Reshaping a nanobody against a Salarchaeum heavy metal transporter

Our target is a heavy metal transporter from Salarchaeum, possibly just one domain of it: MPTTLSVSDLTCDGCEEIVHDALADVSGVESVDISREENEAVVEGDADHDRLLRAVDYAGYEGDIQE

Our starting binder is this nanobody, numbered sequentially along the chain: QVQLVESGGGLVQAGGSLRLSCAASGFTDPIRIMAWYRQAPGKEREWVAAILSRSGATRYADSVKGRFTISRDNAKNTVYLQMNSLKPEDTAVYYCNVVTKTSSGDFEQYWGQGTQVTVSA

Computed backbone of the complex, before any changes:
């Protein structure tokens, strides 16, 4: 079951890599797909939503779970 | 025992530079993120910059982009904040922040005691 996060301010070169790496480090994450145009990250795997949000926050972005 | 020791703060005139250091020791869980936050009197603590431990990627708050640089010395387990072109509005207590990942997959935050940076007009 994918989890979609909205991630604010994905406007820079390299922002995809930063957000991807932060989310991929969360336990249970199998893959991360970043869309700069949609300001979204789609996360595959069985990861805790609070941990996903904290990972994004600690990397300096604002995140929110969509659904 | 976990320790975060900040240094490098002080009084400087606008346009000047300071370099903050934060030495991390005693951590048994792997460090994932090292960051700097700041808090001016009467304000909420705000994030300033972060460096991801695994990739080395860096990110900055808009208010400091182009003026501040975060870096890490892996051999010394130390994170730095080079602050150039300082402005009075940069006056704050600067806090070192370390995020670890526990064996259970939780993230844990650790904070230093802070170092005062004062920028006079």
């Amino acid at each position: 079951m994918p989890t979609t996060l909205s991630v604010s301010d994905l406007t820079c070169d390299g922002c995809e890599e930063i957000v991807h790496d932060a989310l991929a480090d969360v336990s249970g994450v199998e893959s991360v797909d970043i869309s700069r145009e949609e300001n979204e990250a789609v996360v595959e795997g069985d990861a805790d939503h609070d941990r996903l949000l904290r990972a994004v926050d600690y990397a300096g972005y604002e995140g929110d779970i969509q659904e | 025992q976990v320790q975060l020791v900040e240094s490098g703060g002080g009084l400087v005139q606008a346009g000047g530079s300071l370099r903050l250091s934060c030495a991390a020791s005693g951590f048994t869980d792997p460090i994932r993120i090292m960051a700097w936050y700041r808090q001016a009197p009467g304000k909420e603590r705000e994030w300033v910059a972060a460096i991801l431990s695994r990739s080395g990627a860096t990110r900055y708050a808009d208010s400091v982009k182009g003026r501040f640089t975060i870096s890490r010395d892996n051999a010394k387990n130390t994170v730095y904040l080079q602050m150039n072109s300082l402005k009075p509005e940069d006056t704050a207590v600067y806090y070192c922040n370390v995020v670890t990942k526990t064996s259970s997959g939780d993230f844990e935050q650790y904070w230093g005691q802070g170092t005062q940076v004062t920028v006079s007009a």

Every structure and outcome here is a computed prediction, and none has been tested experimentally.

We begin with Phe107Tyr in the binder's CDR3, and with it in place the binder is predicted to bind better. Phenylalanine rests against the target's Val26, Ala55 and Tyr58. Tyrosine keeps Val26 and Tyr58, and gains a hydrogen bond to the target's Asp25 and another, through the backbone, to its Arg54. The hydroxyl plausibly suits a greasy patch with an acidic rim. This design becomes the incumbent, the best so far, on which we build.

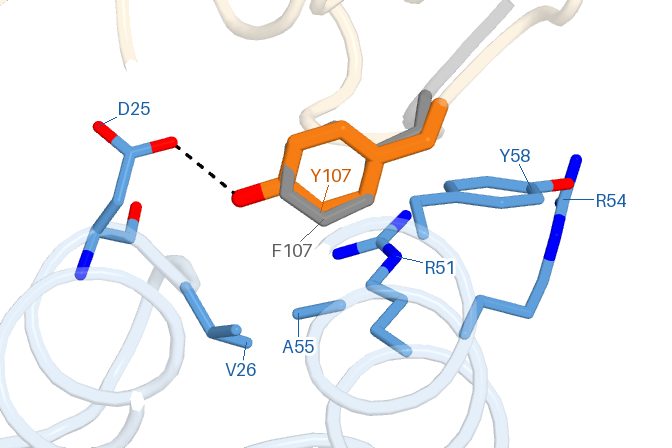
Phe107Tyr beside the target's Asp25, Val26 and Tyr58, with the old side chain gray, the new one orange and target residues blue. Throughout, dashed lines are the polar contacts of just the one model drawn; the text follows the consensus of the predictions, so the two can differ.

Within CDR3, Val99Phe/Gly105Phe/Asp106Phe sharply decreases predicted affinity. In the incumbent, Val99 touches the target's Tyr58, while the Gly105 backbone and Asp106 carboxylate hold its Arg51. The variant has no reliable placement on the target, so we cannot read new contacts. Bulky rings may crowd the loop, and the salt bridge becomes impossible.

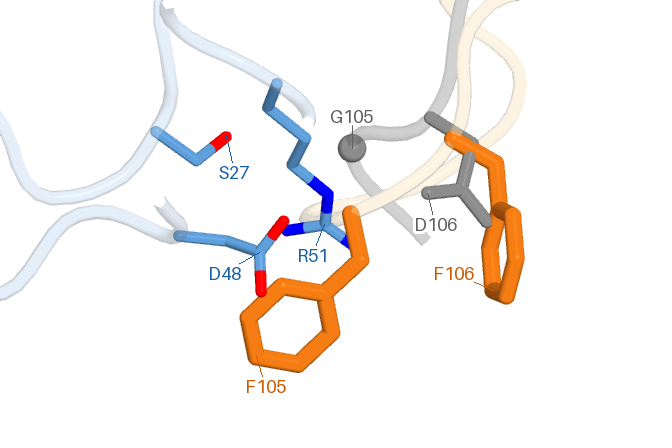
Gly105Phe/Asp106Phe laid onto the earlier pose, near the target's Asp48 and Arg51.

Next the binder takes Arg32Asn/Ser55Asn/Ser104Thr, one swap in each CDR. What follows is a large impairment of predicted binding. Arg32 pairs with the target's Asp25, Ser55 hydrogen-bonds to its Asp21, and the Ser104 backbone reaches its Arg51. Losing a positive charge beside an acidic helix could hurt, but with the docking now uncertain, we cannot single out a swap.

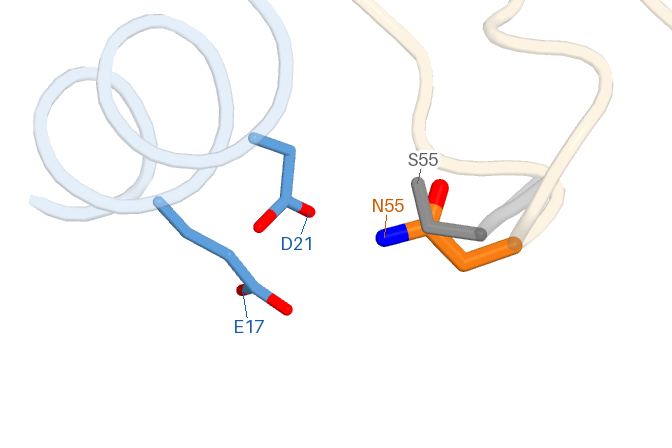
Ser55Asn on the earlier pose, near the target's Glu17 and Asp21.

Where Ser55Asn/Ser104Val/Tyr107Asn is made, modelled affinity falls steeply. No convincing complex emerges. Asparagine at 107 lacks the ring that covers the target's Val26 and Tyr58, though the other swaps may also disturb the hydrogen bonds to its Asp21 and Arg51.

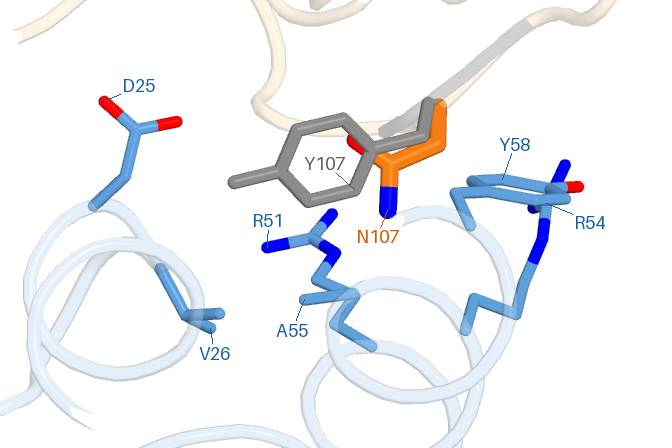
Tyr107Asn on the earlier pose, among the target's Asp25, Val26 and Tyr58.

With Asp106Thr/Tyr107Phe, the binder is expected to bind far worse. Its position on the target becomes unclear. Notice that Phe107 simply restores the starting residue, so this variant differs from the start only by Thr106. Since the start has a defined interface, suspicion falls on losing Asp106 and its salt bridge to the target's Arg51.

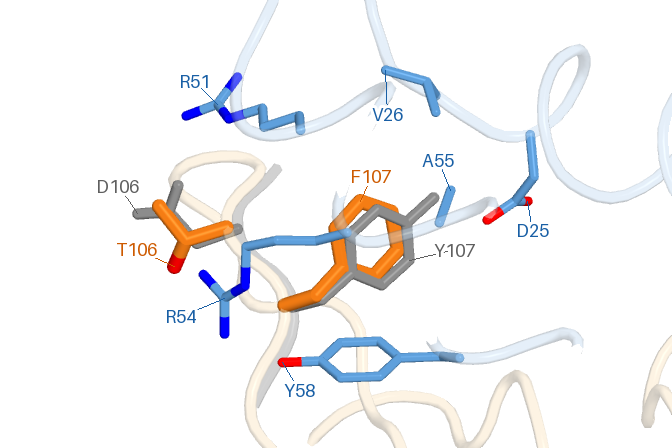
Asp106Thr/Tyr107Phe on the earlier pose, with the target's Asp25, Arg51 and Tyr58.

The Ser55Val/Ser104Gly swaps greatly decrease computed affinity. Again the docking is unresolved. Valine cannot replace the binder's hydroxyl at the target's Asp21, and glycine may loosen the loop facing its Arg51. Every round that has changed Ser55 has also changed Ser104, so their effects remain entangled.

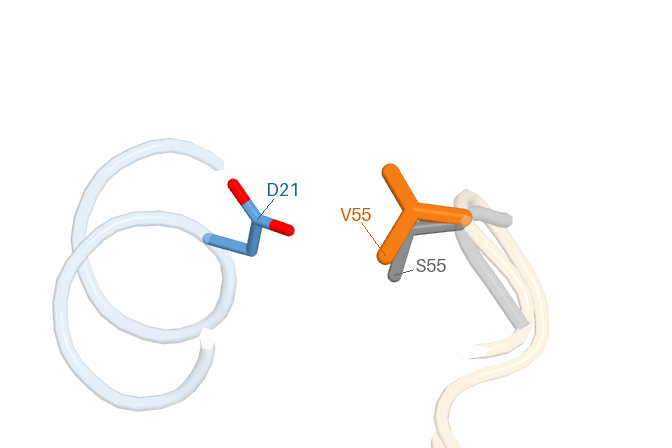
Ser55Val on the earlier pose, next to the target's Asp21.

Now CDR2 is changed by Ala57Arg/Arg59Thr, and the result is a large enhancement of predicted binding. Ala57 only grazes the target's Ile18, whereas arginine lies along Glu17 and Ile18 and forms a salt bridge with Asp21. Thr59 keeps the old arginine's contacts with the target's Ile18 and Tyr61, giving up a hydrogen bond to the Gly60 backbone. Moving the positive charge toward the acidic helix may help, but the credit belongs to the pair. Both swaps enter the incumbent.

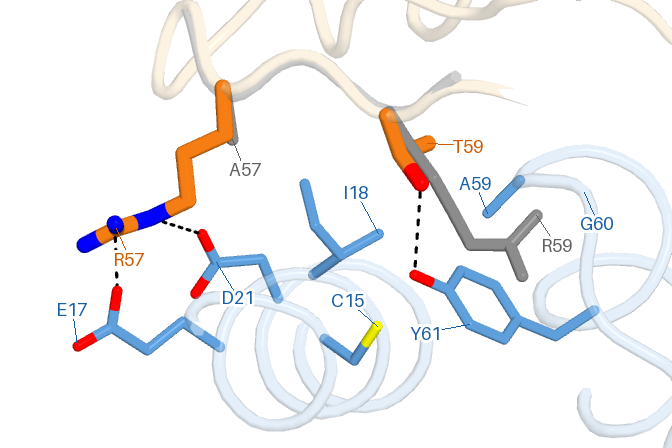
Ala57Arg/Arg59Thr with the target's Glu17, Ile18, Asp21 and Tyr61.

Where Ile33Phe/Ser53Val/Ser104Asp is made, predicted affinity climbs. In CDR1, Ile33 touches the target's Tyr58 and Ala59, while phenylalanine spans Ala22, Ala55 and Tyr58, plausibly filling the space between the helices better. Position 53 in CDR2 makes no lasting contact before or after. Asp104 keeps the backbone hydrogen bond to the target's Arg51 and brings a complementary charge nearby. We cannot divide the gain, and all three swaps are carried forward.

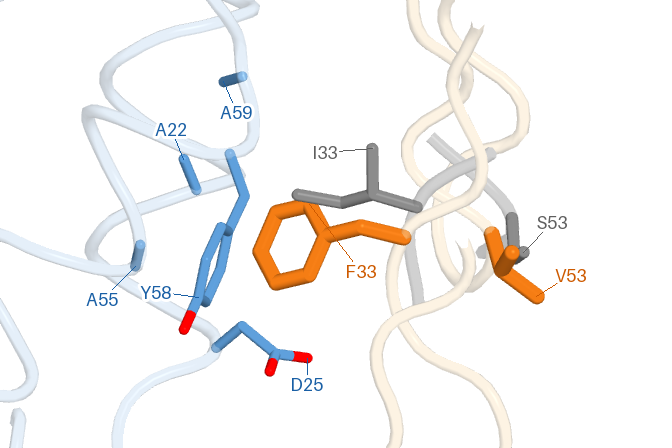
Ile33Phe/Ser53Val with the target's Ala22, Ala55, Tyr58 and Ala59.

With Arg57Ile, the binder is predicted to bind about the same. In the incumbent, Arg57 now forms salt bridges with the target's Glu17 and Asp21, and isoleucine merely leans on them. Meanwhile the binder's Arg54 shifts from the target's Asp25 to Asp21, perhaps compensating. So the charge at 57 looks dispensable here. The incumbent stays.

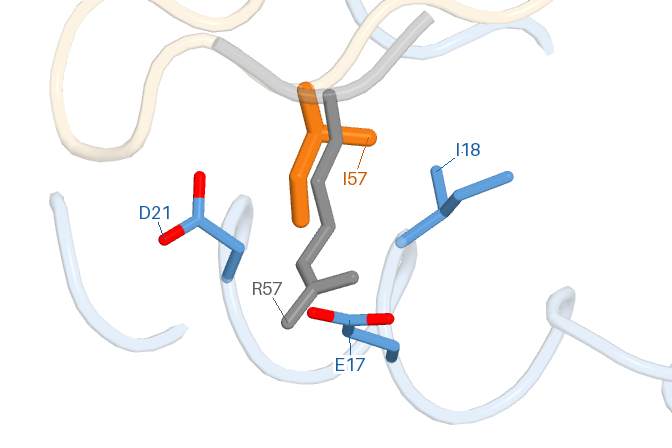
Arg57Ile beside the target's Glu17, Ile18 and Asp21.

Within CDR1, Phe33Pro strongly decreases modelled affinity. No dependable pose remains. Proline cannot reach across the target's Ala22, Ala55 and Tyr58 as the aromatic ring does, and it may also distort the binder's backbone.

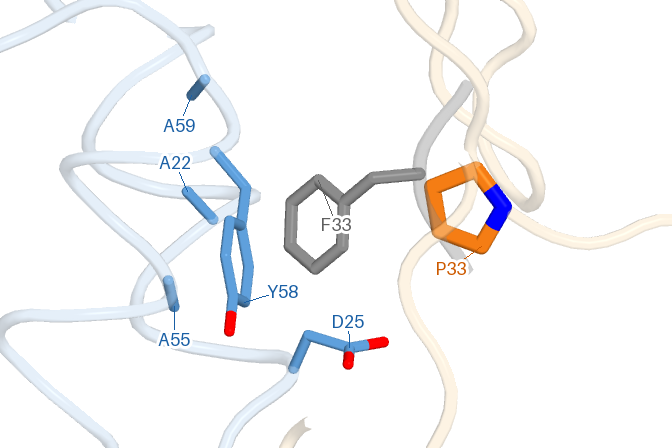
Phe33Pro on the earlier pose, facing the target's Ala22, Ala55 and Tyr58.

The binder is next changed by Arg57Lys/Thr59Arg, with essentially no net effect on predicted binding. Lysine keeps the packing and the salt bridge to the target's Asp21, but loses the one to Glu17. Arg59 trades threonine's contact with the target's Ile18 for a salt bridge to Asp9 and hydrogen bonds to Gly60 and Tyr61. These extra polar contacts bring no clear gain, perhaps because water competes for them. We keep the incumbent.

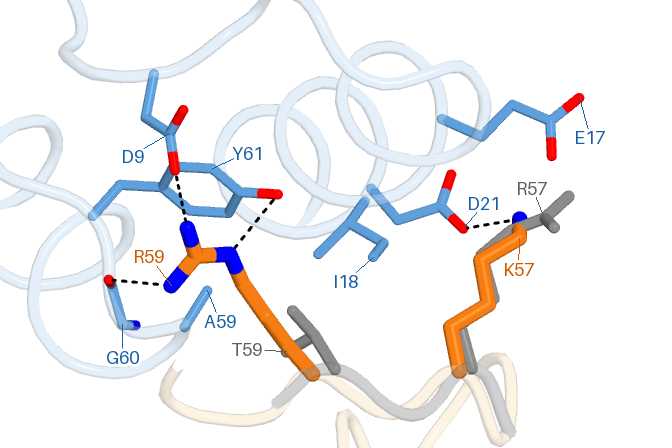
Arg57Lys/Thr59Arg with the target's Asp9, Glu17, Asp21 and Tyr61.

Where Phe33Tyr is made, expected affinity drops a long way. The model can no longer place the binder with confidence. This is the same added hydroxyl that helps at 107, but here the ring sits against the target's Ala22, Ala55 and Tyr58, where there may be neither room nor a polar partner for it.

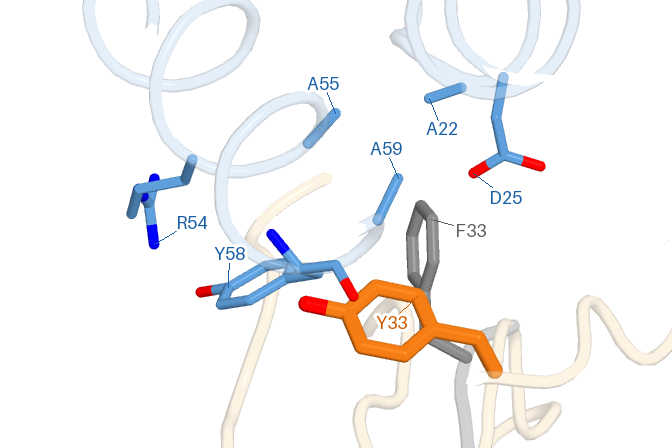
Phe33Tyr on the earlier pose, near the target's Ala22, Ala55 and Tyr58.

With Tyr107Asp, the binder is predicted to bind far worse. Its docking becomes doubtful. Aspartate gives up the ring against the target's Val26 and Tyr58, and would put a negative charge near its Asp25, where tyrosine makes hydrogen bonds. Either could account for the loss.

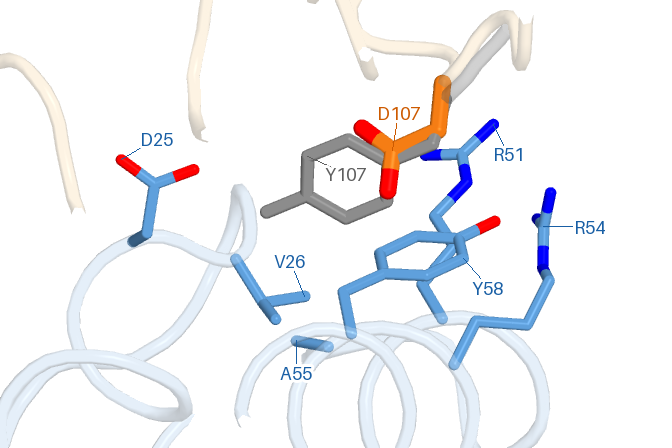
Tyr107Asp on the earlier pose, near the target's Asp25, Val26 and Tyr58.

Within the binder, Phe33Trp/Ala50Leu markedly decreases computed affinity. Ala50, in CDR2, just brushes the target's Tyr58, which Phe33 also contacts. Enlarging both may overfill that space, although we have no trustworthy complex to confirm it.

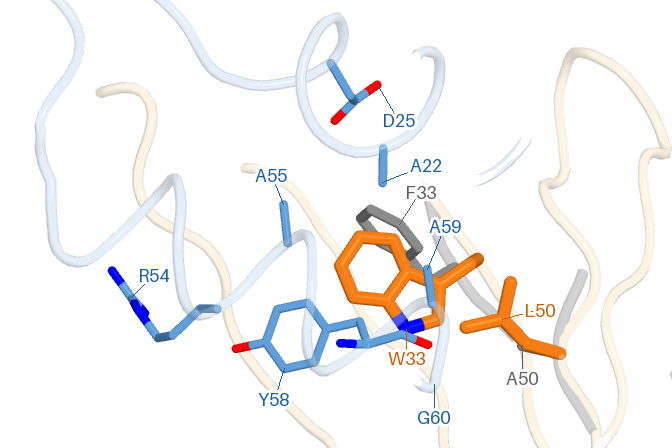
Phe33Trp/Ala50Leu on the earlier pose, around the target's Ala55, Tyr58 and Ala59.

Back in CDR2 comes Arg54Leu/Arg57Gly, and predicted binding is left about unchanged. Leu54 and Gly57 hardly reach the target, the salt bridges they replace to its Asp25, Glu17 and Asp21 vanish, and the binder's Ser55 lets go of Asp21. The contacts do not explain this tolerance, which cautions us against crediting the earlier gain to Arg57's charge. The incumbent is retained.

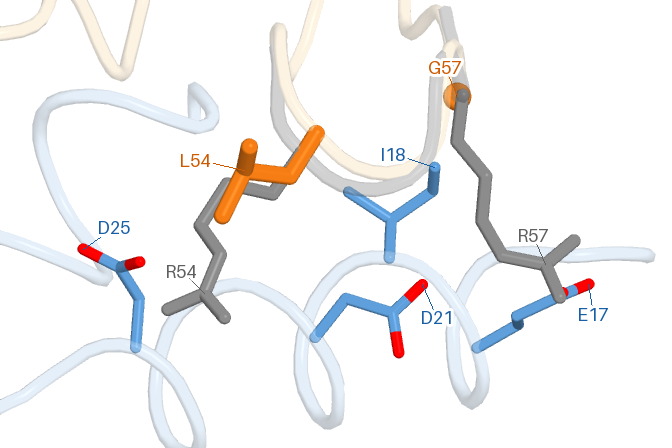
Arg54Leu/Arg57Gly with the target's Glu17, Ile18, Asp21 and Asp25.

Where Arg32Lys/Leu52Ala/Asp106Glu is made, modelled affinity plunges. There is no settled pose to inspect. Both charges are preserved, but their reach toward the target's Asp25, Arg51 and Arg54 changes. In CDR2, alanine removes much of the leucine that covers the target's Ile18, Asp21, Ala22 and Ala59. That lost packing is a reasonable suspect, though untested alone.

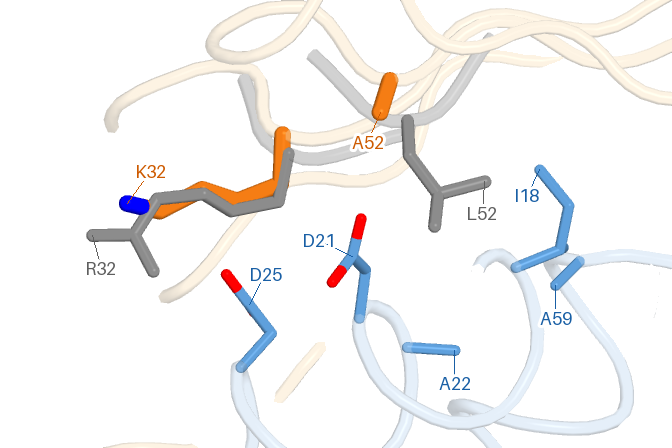
Arg32Lys/Leu52Ala on the earlier pose, with the target's Ile18, Ala22, Asp25 and Ala59.

With Phe33Ile/Gly105Leu/Asp106Gln, the binder is expected to bind much worse. Its placement is again uncertain. Earlier incumbents dock with Ile33, so the CDR3 swaps may matter more: leucine restricts a backbone that hydrogen-bonds to the target's Arg51, and glutamine cannot form Asp106's salt bridges with the target's Arg51 and Arg54.

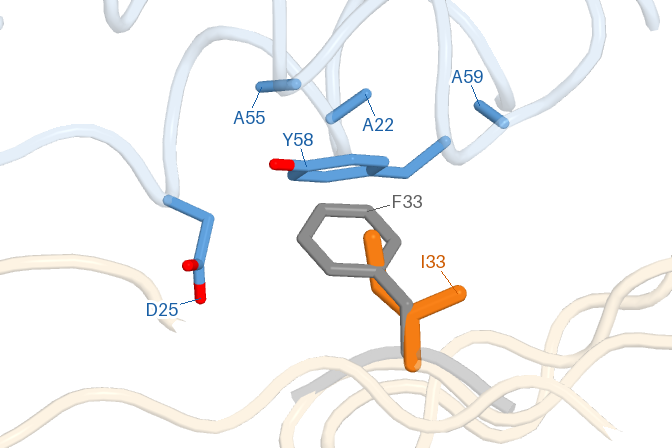
Phe33Ile on the earlier pose, facing the target's Ala22, Ala55 and Tyr58.

The best design overall therefore carries Ile33Phe/Ser53Val/Ala57Arg/Arg59Thr/Ser104Asp/Phe107Tyr. It has a confidently modelled interface and is predicted to bind far better than the start: QVQLVESGGGLVQAGGSLRLSCAASGFTDPIRFMAWYRQAPGKEREWVAAILVRSGRTTYADSVKGRFTISRDNAKNTVYLQMNSLKPEDTAVYYCNVVTKTSDGDYEQYWGQGTQVTVSA

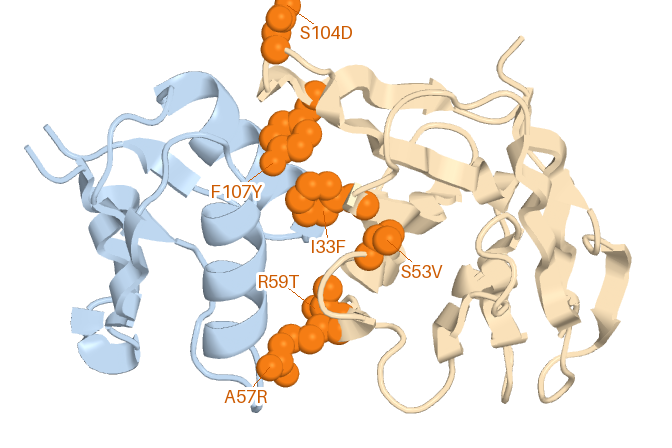
The final complex, with the target pale blue, the binder pale orange and side chains that differ from the start as orange spheres.

So what does this target want? The predictions favor nonpolar cover for its helical face around Ala22, Ala55, Tyr58 and Ala59, supplied by the binder's Phe33 and probably Leu52, with Trp47 and Val99 alongside. They favor tyrosine at binder position 107, packing on the target's Val26 and Tyr58 while hydrogen-bonding to Asp25. They also favor keeping Asp106, with Gly105 beside it, facing the target's Arg51 and Arg54.

The binder's Arg32, Ser55 and Lys101 meet the target's acidic helix, though none is tested alone. Binder positions 54, 57 and 59 look forgiving in the later rounds, where more salt bridges do not mean better predicted binding. The swaps to avoid are proline or tyrosine at 33, aspartate at 107, and combinations that add bulk around the central patch or strip the charge from 106.